# Reshaping a minibinder against CheW

Our target was the chemotaxis protein CheW from Sphingomonas: MREELYLITAIAGRAVAMPSHCVDSVVDLGPVVPVPAAPPHVRGLAALRSKVVTVIDAAIALGEPDAALAVGRAVVVTVTGHVYAVLVDRLEDVAPFASSRLPDGVNLDAGWSKAARGVIDRGGEAVLIIDPAALIAGTGKAAEMLAA

We began with this 82-residue minibinder: SVKLSEAEKALLEKLKFELPPELVELIDKHLEEWSESIKQLAKIYKEQENREDDHEEIRVKVLMAYKEQREKEEEEERKRRQ

Co-folded model of the target and the binder:
């Protein structure tokens, strides 16, 4: 059985796993400057060392706008040459796990379904594997809430 | 009209280089509204430069290296017991 390293974090109060090869670092962000007319899941911009990063509200990206986070802990990723900071509730662990396909009959809301790539077993608990690139792209549910 | 300092103009050019195209397009279309955001970001950038040493950062690669080293040490200890 082949295991890979996962970052175990939490989004909207739920434990999630991200493949470690997708993640540059985990940081505490400073102030976030809003971006006029940005999509709802784009919280704004932040300075991180010598770069400006786009800050993603992971809860909004998953269609959970009521669980929007205070600015703080973020998972830093690079997608298509651009650096993003994905806001998460907390970092829980970095550990090896074997991954499985999402079980048949799992009923996920659209945002979670679009971002989920599988599941790991963490001491008897099934934890969704989330692709950070899907969070950056966002979901229609979050956009619908801003359009109202 | 938009009035930016030289430092703020330099930051704006940096943003056009570093940000995803979708956000750069928003800058171009909404420059007047962006002027306050650019000024705020420039202030944050200056404050962060002055306080670079105070940040605490957890790096996934460092954590992975730490876990790999622990696994190697446990394997070597097991071999010594044999």
């Amino acid at each position: 059985m082949r295991e890979e390293l996962y970052l175990i974090t939490a989004i909207a109060g739920r434990a999630v796993a991200m493949p470690s090869h997708c993640v540059d670092s985990v940081v505490d962000l400073g102030p976030v400057v809003p971006v006029p007319a940005a999509p709802p899941h784009v919280r704004g911009l932040a300075a991180l060392r010598s770069k400006v990063v786009t800050v993603i509200d992971a809860a909004i990206a998953l269609g959970e706008p009521d669980a929007a986070l205070a600015v703080g802990r973020a998972v830093v990723v690079t997608v298509t040459g651009h650096v993003y900071a994905v806001l998460v509730d907390r970092l829980e662990d970095v550990a090896p796990f074997a991954s499985s396909r999402l079980p048949d009959g799992v009923n996920l809301d659209a945002g979670w379904s679009k971002a989920a790539r599988g599941v790991i077993d963490r001491g008897g608990e099934a934890v969704l594997i989330i692709d950070p690139a899907a969070l950056i792209a966002g979901t229609g549910k979050a956009a619908e809430m801003l359009a109202a | 009209s938009v009035k930016l300092s030289e430092a703020e103009k330099a930051l704006l050019e940096k943003l056009k280089f570093e940000l995803p195209p979708e956000l750069v397009e928003l800058i171009d279309k909404h420059l007047e509204e962006w002027s306050e955001s650019i000024k705020q970001l420039a202030k944050i950038y200056k404050e962060q430069e002055n306080r670079e040493d105070d940040h605490e950062e957890i790096r996934v690669k460092v954590l992975m290296a730490y876990k790999e080293q622990r696994e190697k040490e446990e394997e070597e200890e097991r071999k010594r017991r044999q």

The site combined greasy strand residues, target L45, V52 and Y84, with loops around target P31 to A38 and target R49 and S50. The binder covered it mostly with its first two helices, while its short strand and third helix reached target S25 and V94.

Every structure and outcome here came from a computer prediction, and none was measured. Substitutions always refer to the binder, and each variant was built on, and compared with, the best design so far.

## E18D, V60I, K79L and R80L

This variant ranked higher. In helix 1, the shorter D18 kept glutamate's hydrogen bonds to target V52 and H82 and also settled against target K51 and V52, perhaps fitting more snugly. I60 lost valine's contact with target S25, and positions 79 and 80 stayed clear of the target. None could be credited alone, and all four were carried forward.

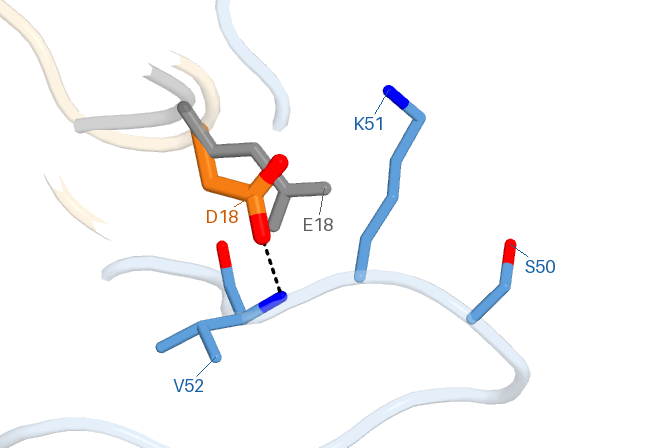
E18D beside target S50, K51 and V52, with the old side chain gray, the new one orange and the target blue. Only one of the repeated predictions is pictured each time, with dashes for its possible hydrogen bonds; a bond that most other predictions lack is treated as absent in the text.

## L15M, D53G and I58A

These substitutions gave a poorer predicted binder. M15 still touched target V52, A58 still touched target V26, and loop position 53 had no stable contact either way. The contacts left the drop unexplained, though glycine and alanine may have loosened the loop and strand.

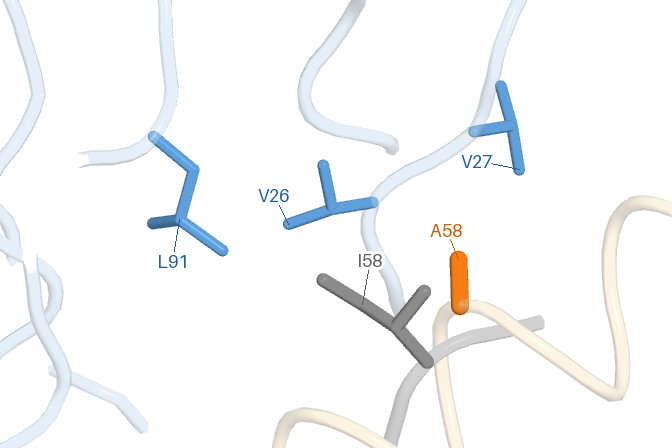
I58A with target V26, V27 and L91.

## L15Y, L19I and E56W

The ranking fell far lower, and the binder could not be placed reliably. Binder L15 and L19 had covered target V52, with L19 also on target L45. A bulky tyrosine or a beta-branched isoleucine may have fitted that patch badly. Position 56 had made no lasting contact.

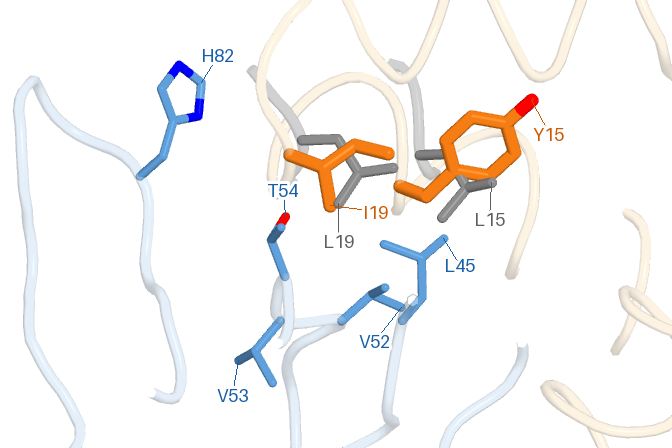
L19I and L15Y near target L45, V52, T54 and H82.

## D18V, P21N and H30I

This was a much poorer predicted binder, with no trustworthy pose. Valine could not supply the side-chain hydrogen bond from D18 to the backbone of target V52, a plausible cost. However, P21 had grazed target H82 and H30 had rested on target A37, so the blame remained open.

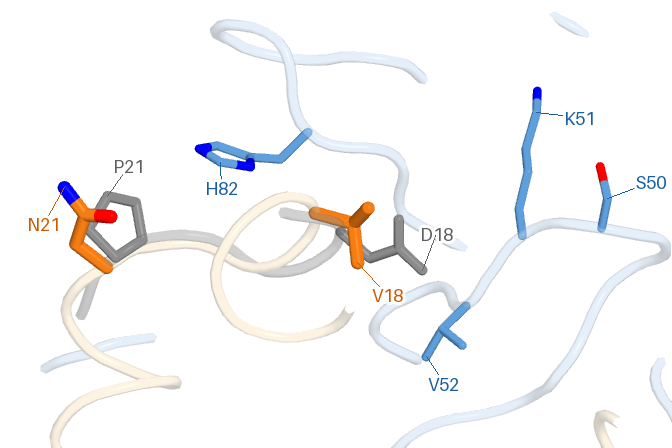
D18V and P21N with target S50, K51, V52 and H82.

## L41F, Q48H and E56N

This combination ranked higher. In helix 2, F41 kept leucine's contacts with target V33, L45 and V52 and extended to target A46 and A47, as though the ring filled spare hydrophobic space. H48 stayed on target A47 and added a hydrogen bond to the backbone of target R49.

In the following loop, N56 paired backbone to backbone with target D28, where removing glutamate's charge may have eased the approach. Binder R51 also engaged target R49 and S50. The three substitutions shared the credit and became part of the best design so far.

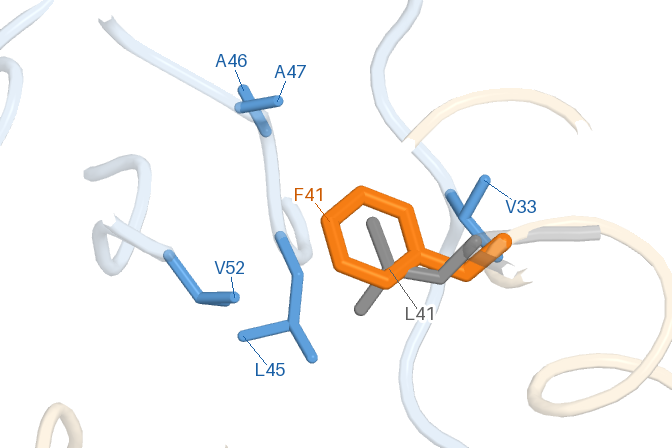
L41F among target V33, L45, A46, A47 and V52.

## L15V, D18Y, K29S and I60S

The result ranked far lower. V15 no longer reached target L45, and Y18 lost aspartate's hydrogen bond to target V52. I60, which by now lay on target V23 and paired with the backbone of target D24, lost both as serine. Position 29 stayed off the interface, so the damage probably came from the other three.

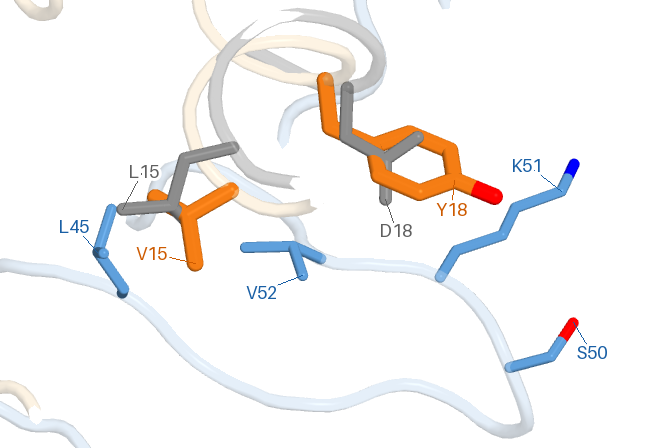
D18Y and L15V by target L45, S50, K51 and V52.

## D53G, I58A and K67A

Here we got a much poorer predicted binder. A58 kept its backbone pairing with target V26, and A67 sat more firmly on target V94 than lysine had. But G53 stopped brushing target R49, and binder R51 and E57 lost contacts around that target loop. D53G and I58A had now featured together in two setbacks, suggesting this segment needed their support.

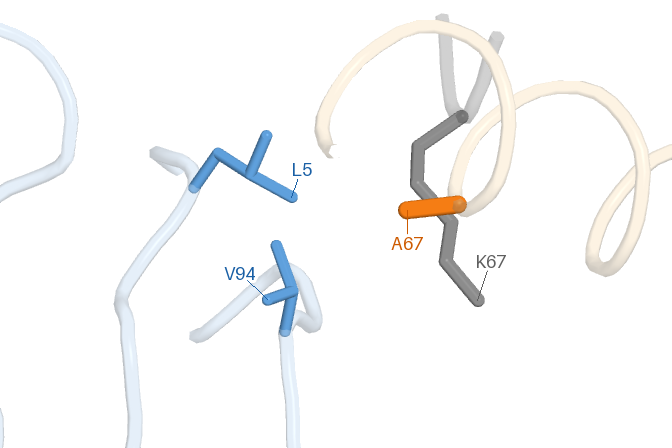
K67A near target L5 and V94.

## F41H, E52H and E68A

This variant ranked far lower and yielded no dependable pose. Binder E52 had only skimmed target R49, and E68 had no steady partner. The likeliest culprit was the polar histidine replacing F41 amid target V33, L45 and V52, where it would find few hydrogen-bond partners.

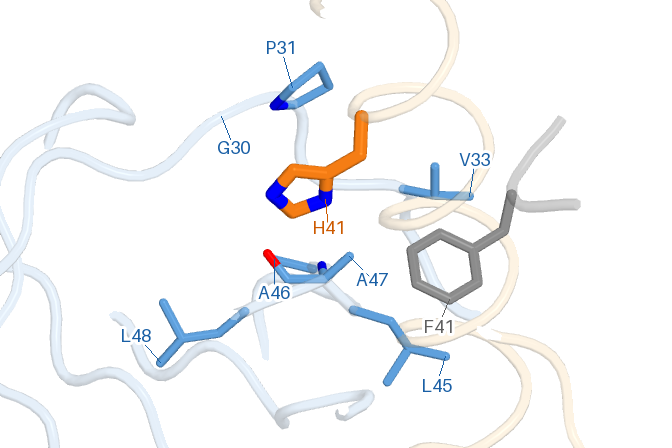
F41H near target V33, L45, A46 and A47, with the variant laid onto the earlier design's pose.

## K29N, R51W and N56Y

Again the ranking was far lower. Y56 kept the backbone bond to target D28 and added contacts with target V27 and R73, while N29 stayed uninvolved. W51 lay against target R49 and S50 but lost arginine's backbone bond to the latter, and binder H48 let go of target A47 and R49. The large rings may have disturbed this polar arrangement.

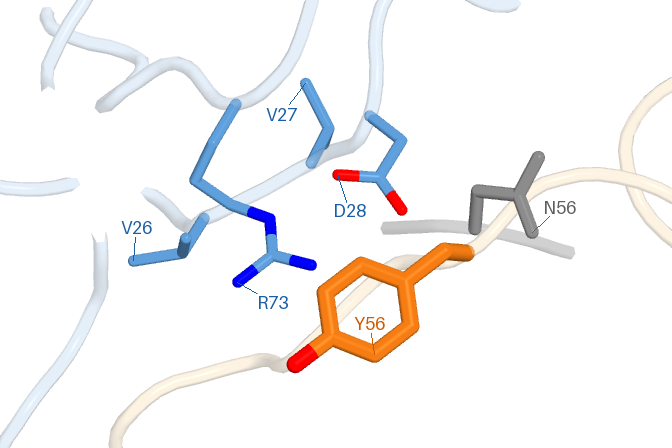
N56Y with target V26, V27, D28 and R73.

## P20Y, E22K and E68L

These made a poorer predicted binder. Y20 kept target H82 but traded target Y84 for L146, and K22 moved from target G140 to A148. L68 made no stable contact. Binder L19 lost its backbone bond to target H82, suggesting that proline had helped shape the turn between the first two helices.

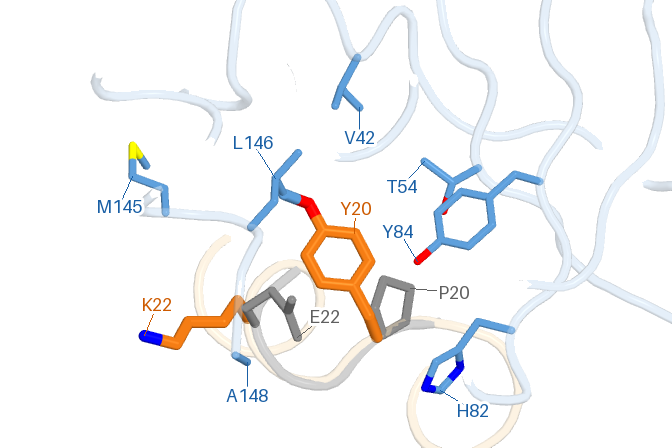
P20Y and E22K near target H82, Y84, L146 and A148.

## F17H, N56A and I60W

This set ranked far lower. H17 lost a faint touch on target H82. More tellingly, A56 and W60 gave up the backbone bonds to target D28 and D24. Tryptophan was perhaps too bulky to let the binder lie along that target strand.

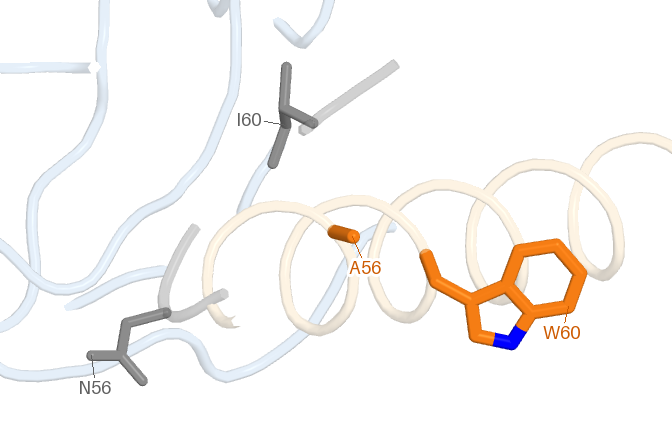
I60W and N56A, with the old binder laid onto the new pose and no target residue close enough to draw.

## K14H, E33W and E57R

The variant was a far poorer predicted binder. H14 still bonded to the backbone of target S50, and W33 still rested on target P36. The clear change was in the binder's strand. E57 had hydrogen-bonded to target S25 and formed a salt bridge with target R49. R57 lost both and put one positive charge beside another, probably the main penalty.

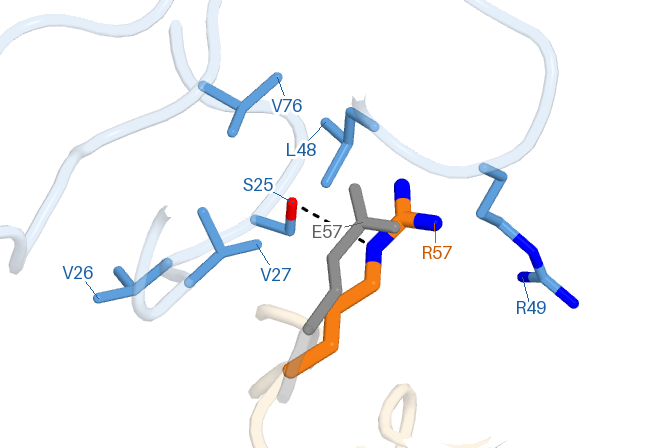
E57R with target S25, V27, L48 and R49.

## E22S, R51S and E68Y

This one ranked lower. S22 left target G140 and hydrogen-bonded to the backbone of target M145, while Y68 found no partner. S51 still touched target R49 but lost the backbone bond to target S50. Binder S37 and H48 lost hydrogen bonds too, apparently outweighing the gain near the target's tail.

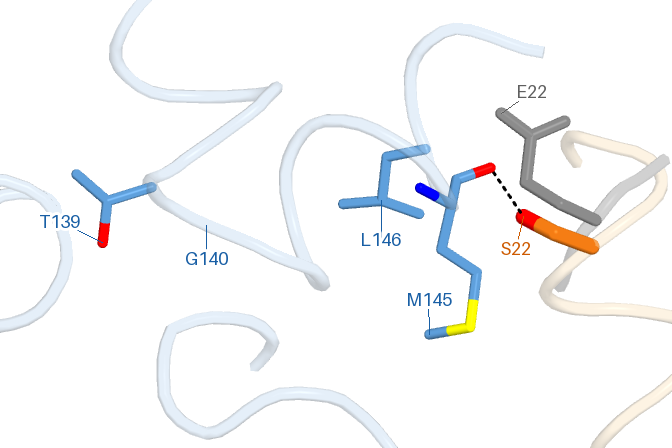
E22S beside target T139, G140, M145 and L146.

## H30W, E33M and I44M

These helix 2 substitutions ranked far lower. M44 spread from target P31 onto V33 and A46, and M33 stayed on target P36, but W30 lost histidine's contact with target A37. Binder L19 and H48 also lost their bonds to target H82 and R49, so the larger side chains may have nudged the helix out of place.

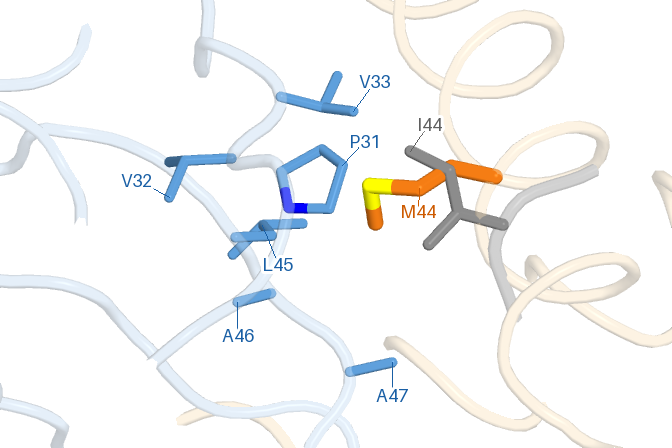
I44M among target P31, V33, A46 and A47.

## P20K, P21L and L26A

A much poorer predicted binder resulted. K20 lost target Y84, and L21 lost target H82. L26 had nestled against target A37, A38 and A142, whereas alanine only grazed that region. Removing both prolines probably relaxed the turn just as its neighboring helix lost hydrophobic contact.

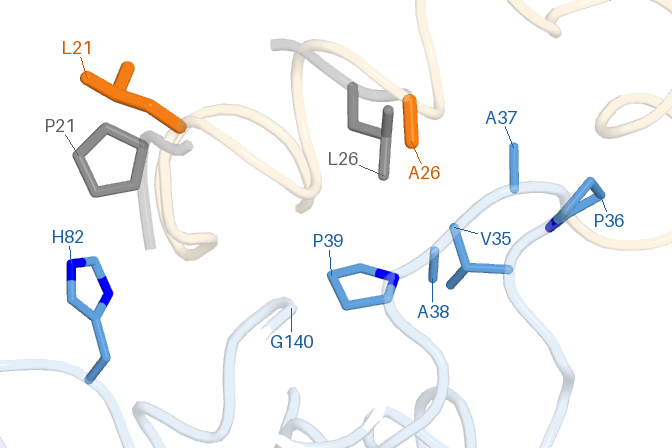
L26A and P21L near target P36, A37, A38 and H82.

## L19E, L26V, Q40R and K67S

The variant ranked far lower despite new hydrogen bonds, from E19 to target T54 and from S67 to target V94. E19 placed a charge against greasy target L45 and V52, which was probably costly. V26 lost target A38 and A142, and R40 merely brushed target V33, where glutamine had packed.

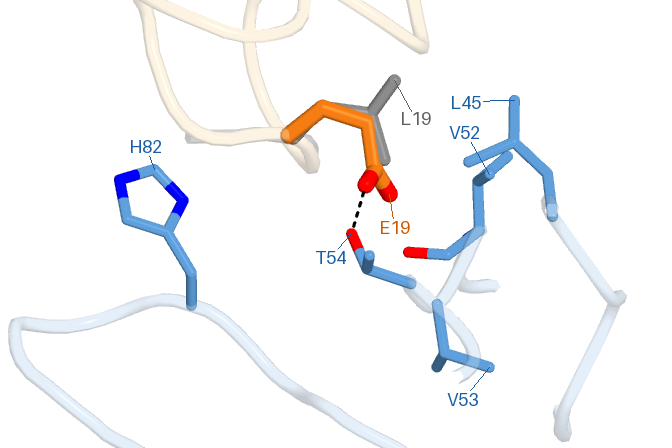
L19E with target L45, V52, T54 and H82.

## P21L, F41L and N56Y

Together these gave a poorer predicted binder. Returning to L41 surrendered target A46 and A47, consistent with the ring filling that space better. L21 lost target H82, and Y56 touched target V27 and D28 without the backbone bond, so this was no clean test of position 41.

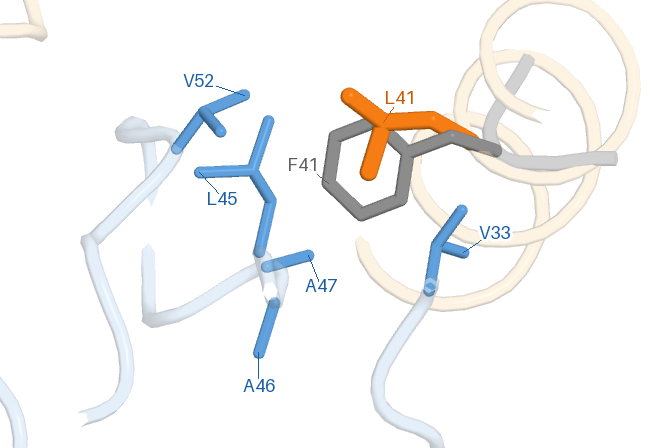
F41L among target V33, L45, A46, A47 and V52.

## N56Q, L63Y and M64H

The ranking dropped far lower, and the binder shifted on the target. Q56 lost the backbone bond to target D28. In helix 3, L63 and M64 had covered target V94 and L5, but their aromatic replacements held neither. That patch seemed to suit flexible, nonpolar side chains.

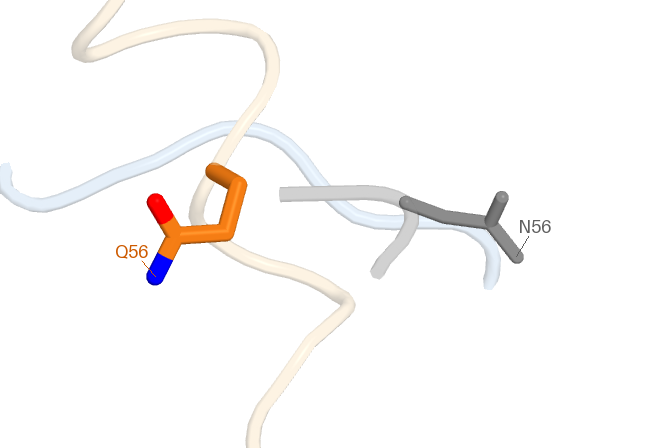
N56Q, with the old binder laid onto the new pose and no target residue near enough to show.

## L19I, P20T and N56Y

This was a far poorer predicted binder whose placement was uncertain. L19 and P20 had held target L45, H82 and Y84, and N56 had paired with target D28. Both variants carrying L19I lost their pose, whereas N56Y had kept one elsewhere, pointing tentatively to the altered turn.

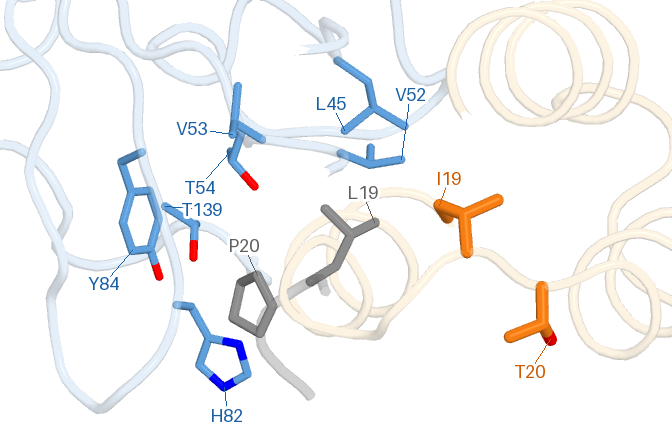
L19I and P20T near target L45, V52, H82 and Y84, with the variant laid onto the earlier design's pose.

## What this target wants

The best design overall carried E18D, L41F, Q48H, E56N, V60I, K79L and R80L. It ranked far higher than the start, with a confidently predicted interface.

Its sequence was: SVKLSEAEKALLEKLKFDLPPELVELIDKHLEEWSESIKQFAKIYKEHENREDDHNEIRIKVLMAYKEQREKEEEEERLLRQ

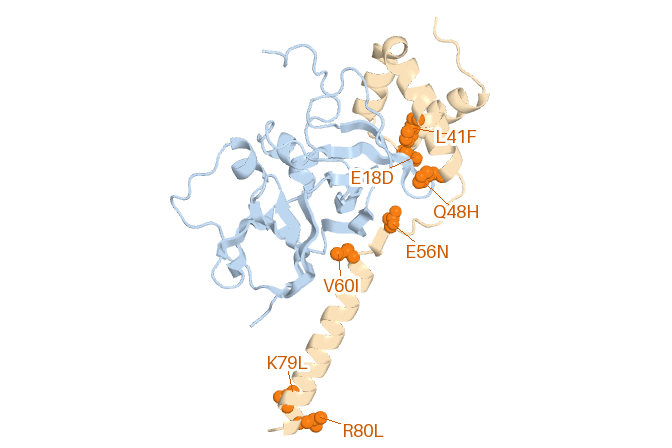
The final complex, with the target pale blue, the binder pale orange and side chains that differ from the start as orange spheres.

Because substitutions came in groups, the lessons remained inferences. The predictions favored hydrophobic cover for target V33, L45 and V52, supplied by binder L15, L19, W34 and F41. They also favored prolines at 20 and 21 beside target H82, leucine at 26 against target A37 and A38, and nonpolar I60, L63 and M64 on target V23, V94 and L5.

Around that core, they favored polar groups meeting the target's backbone: binder D18 at target V52, H48 at target R49, and K14 and Y45 at target S50. Binder N56, I58 and I60 paired their backbones with target D28, V26 and D24, while acidic E57 answered target R49.

The predictions disfavored polar or charged residues at binder positions 19 and 41, a positive charge at 57, trimming 26 or 58, and bulky rings at 60 and 63. Above all, they argued against buying new contacts at the expense of existing hydrogen bonds to the target's backbone.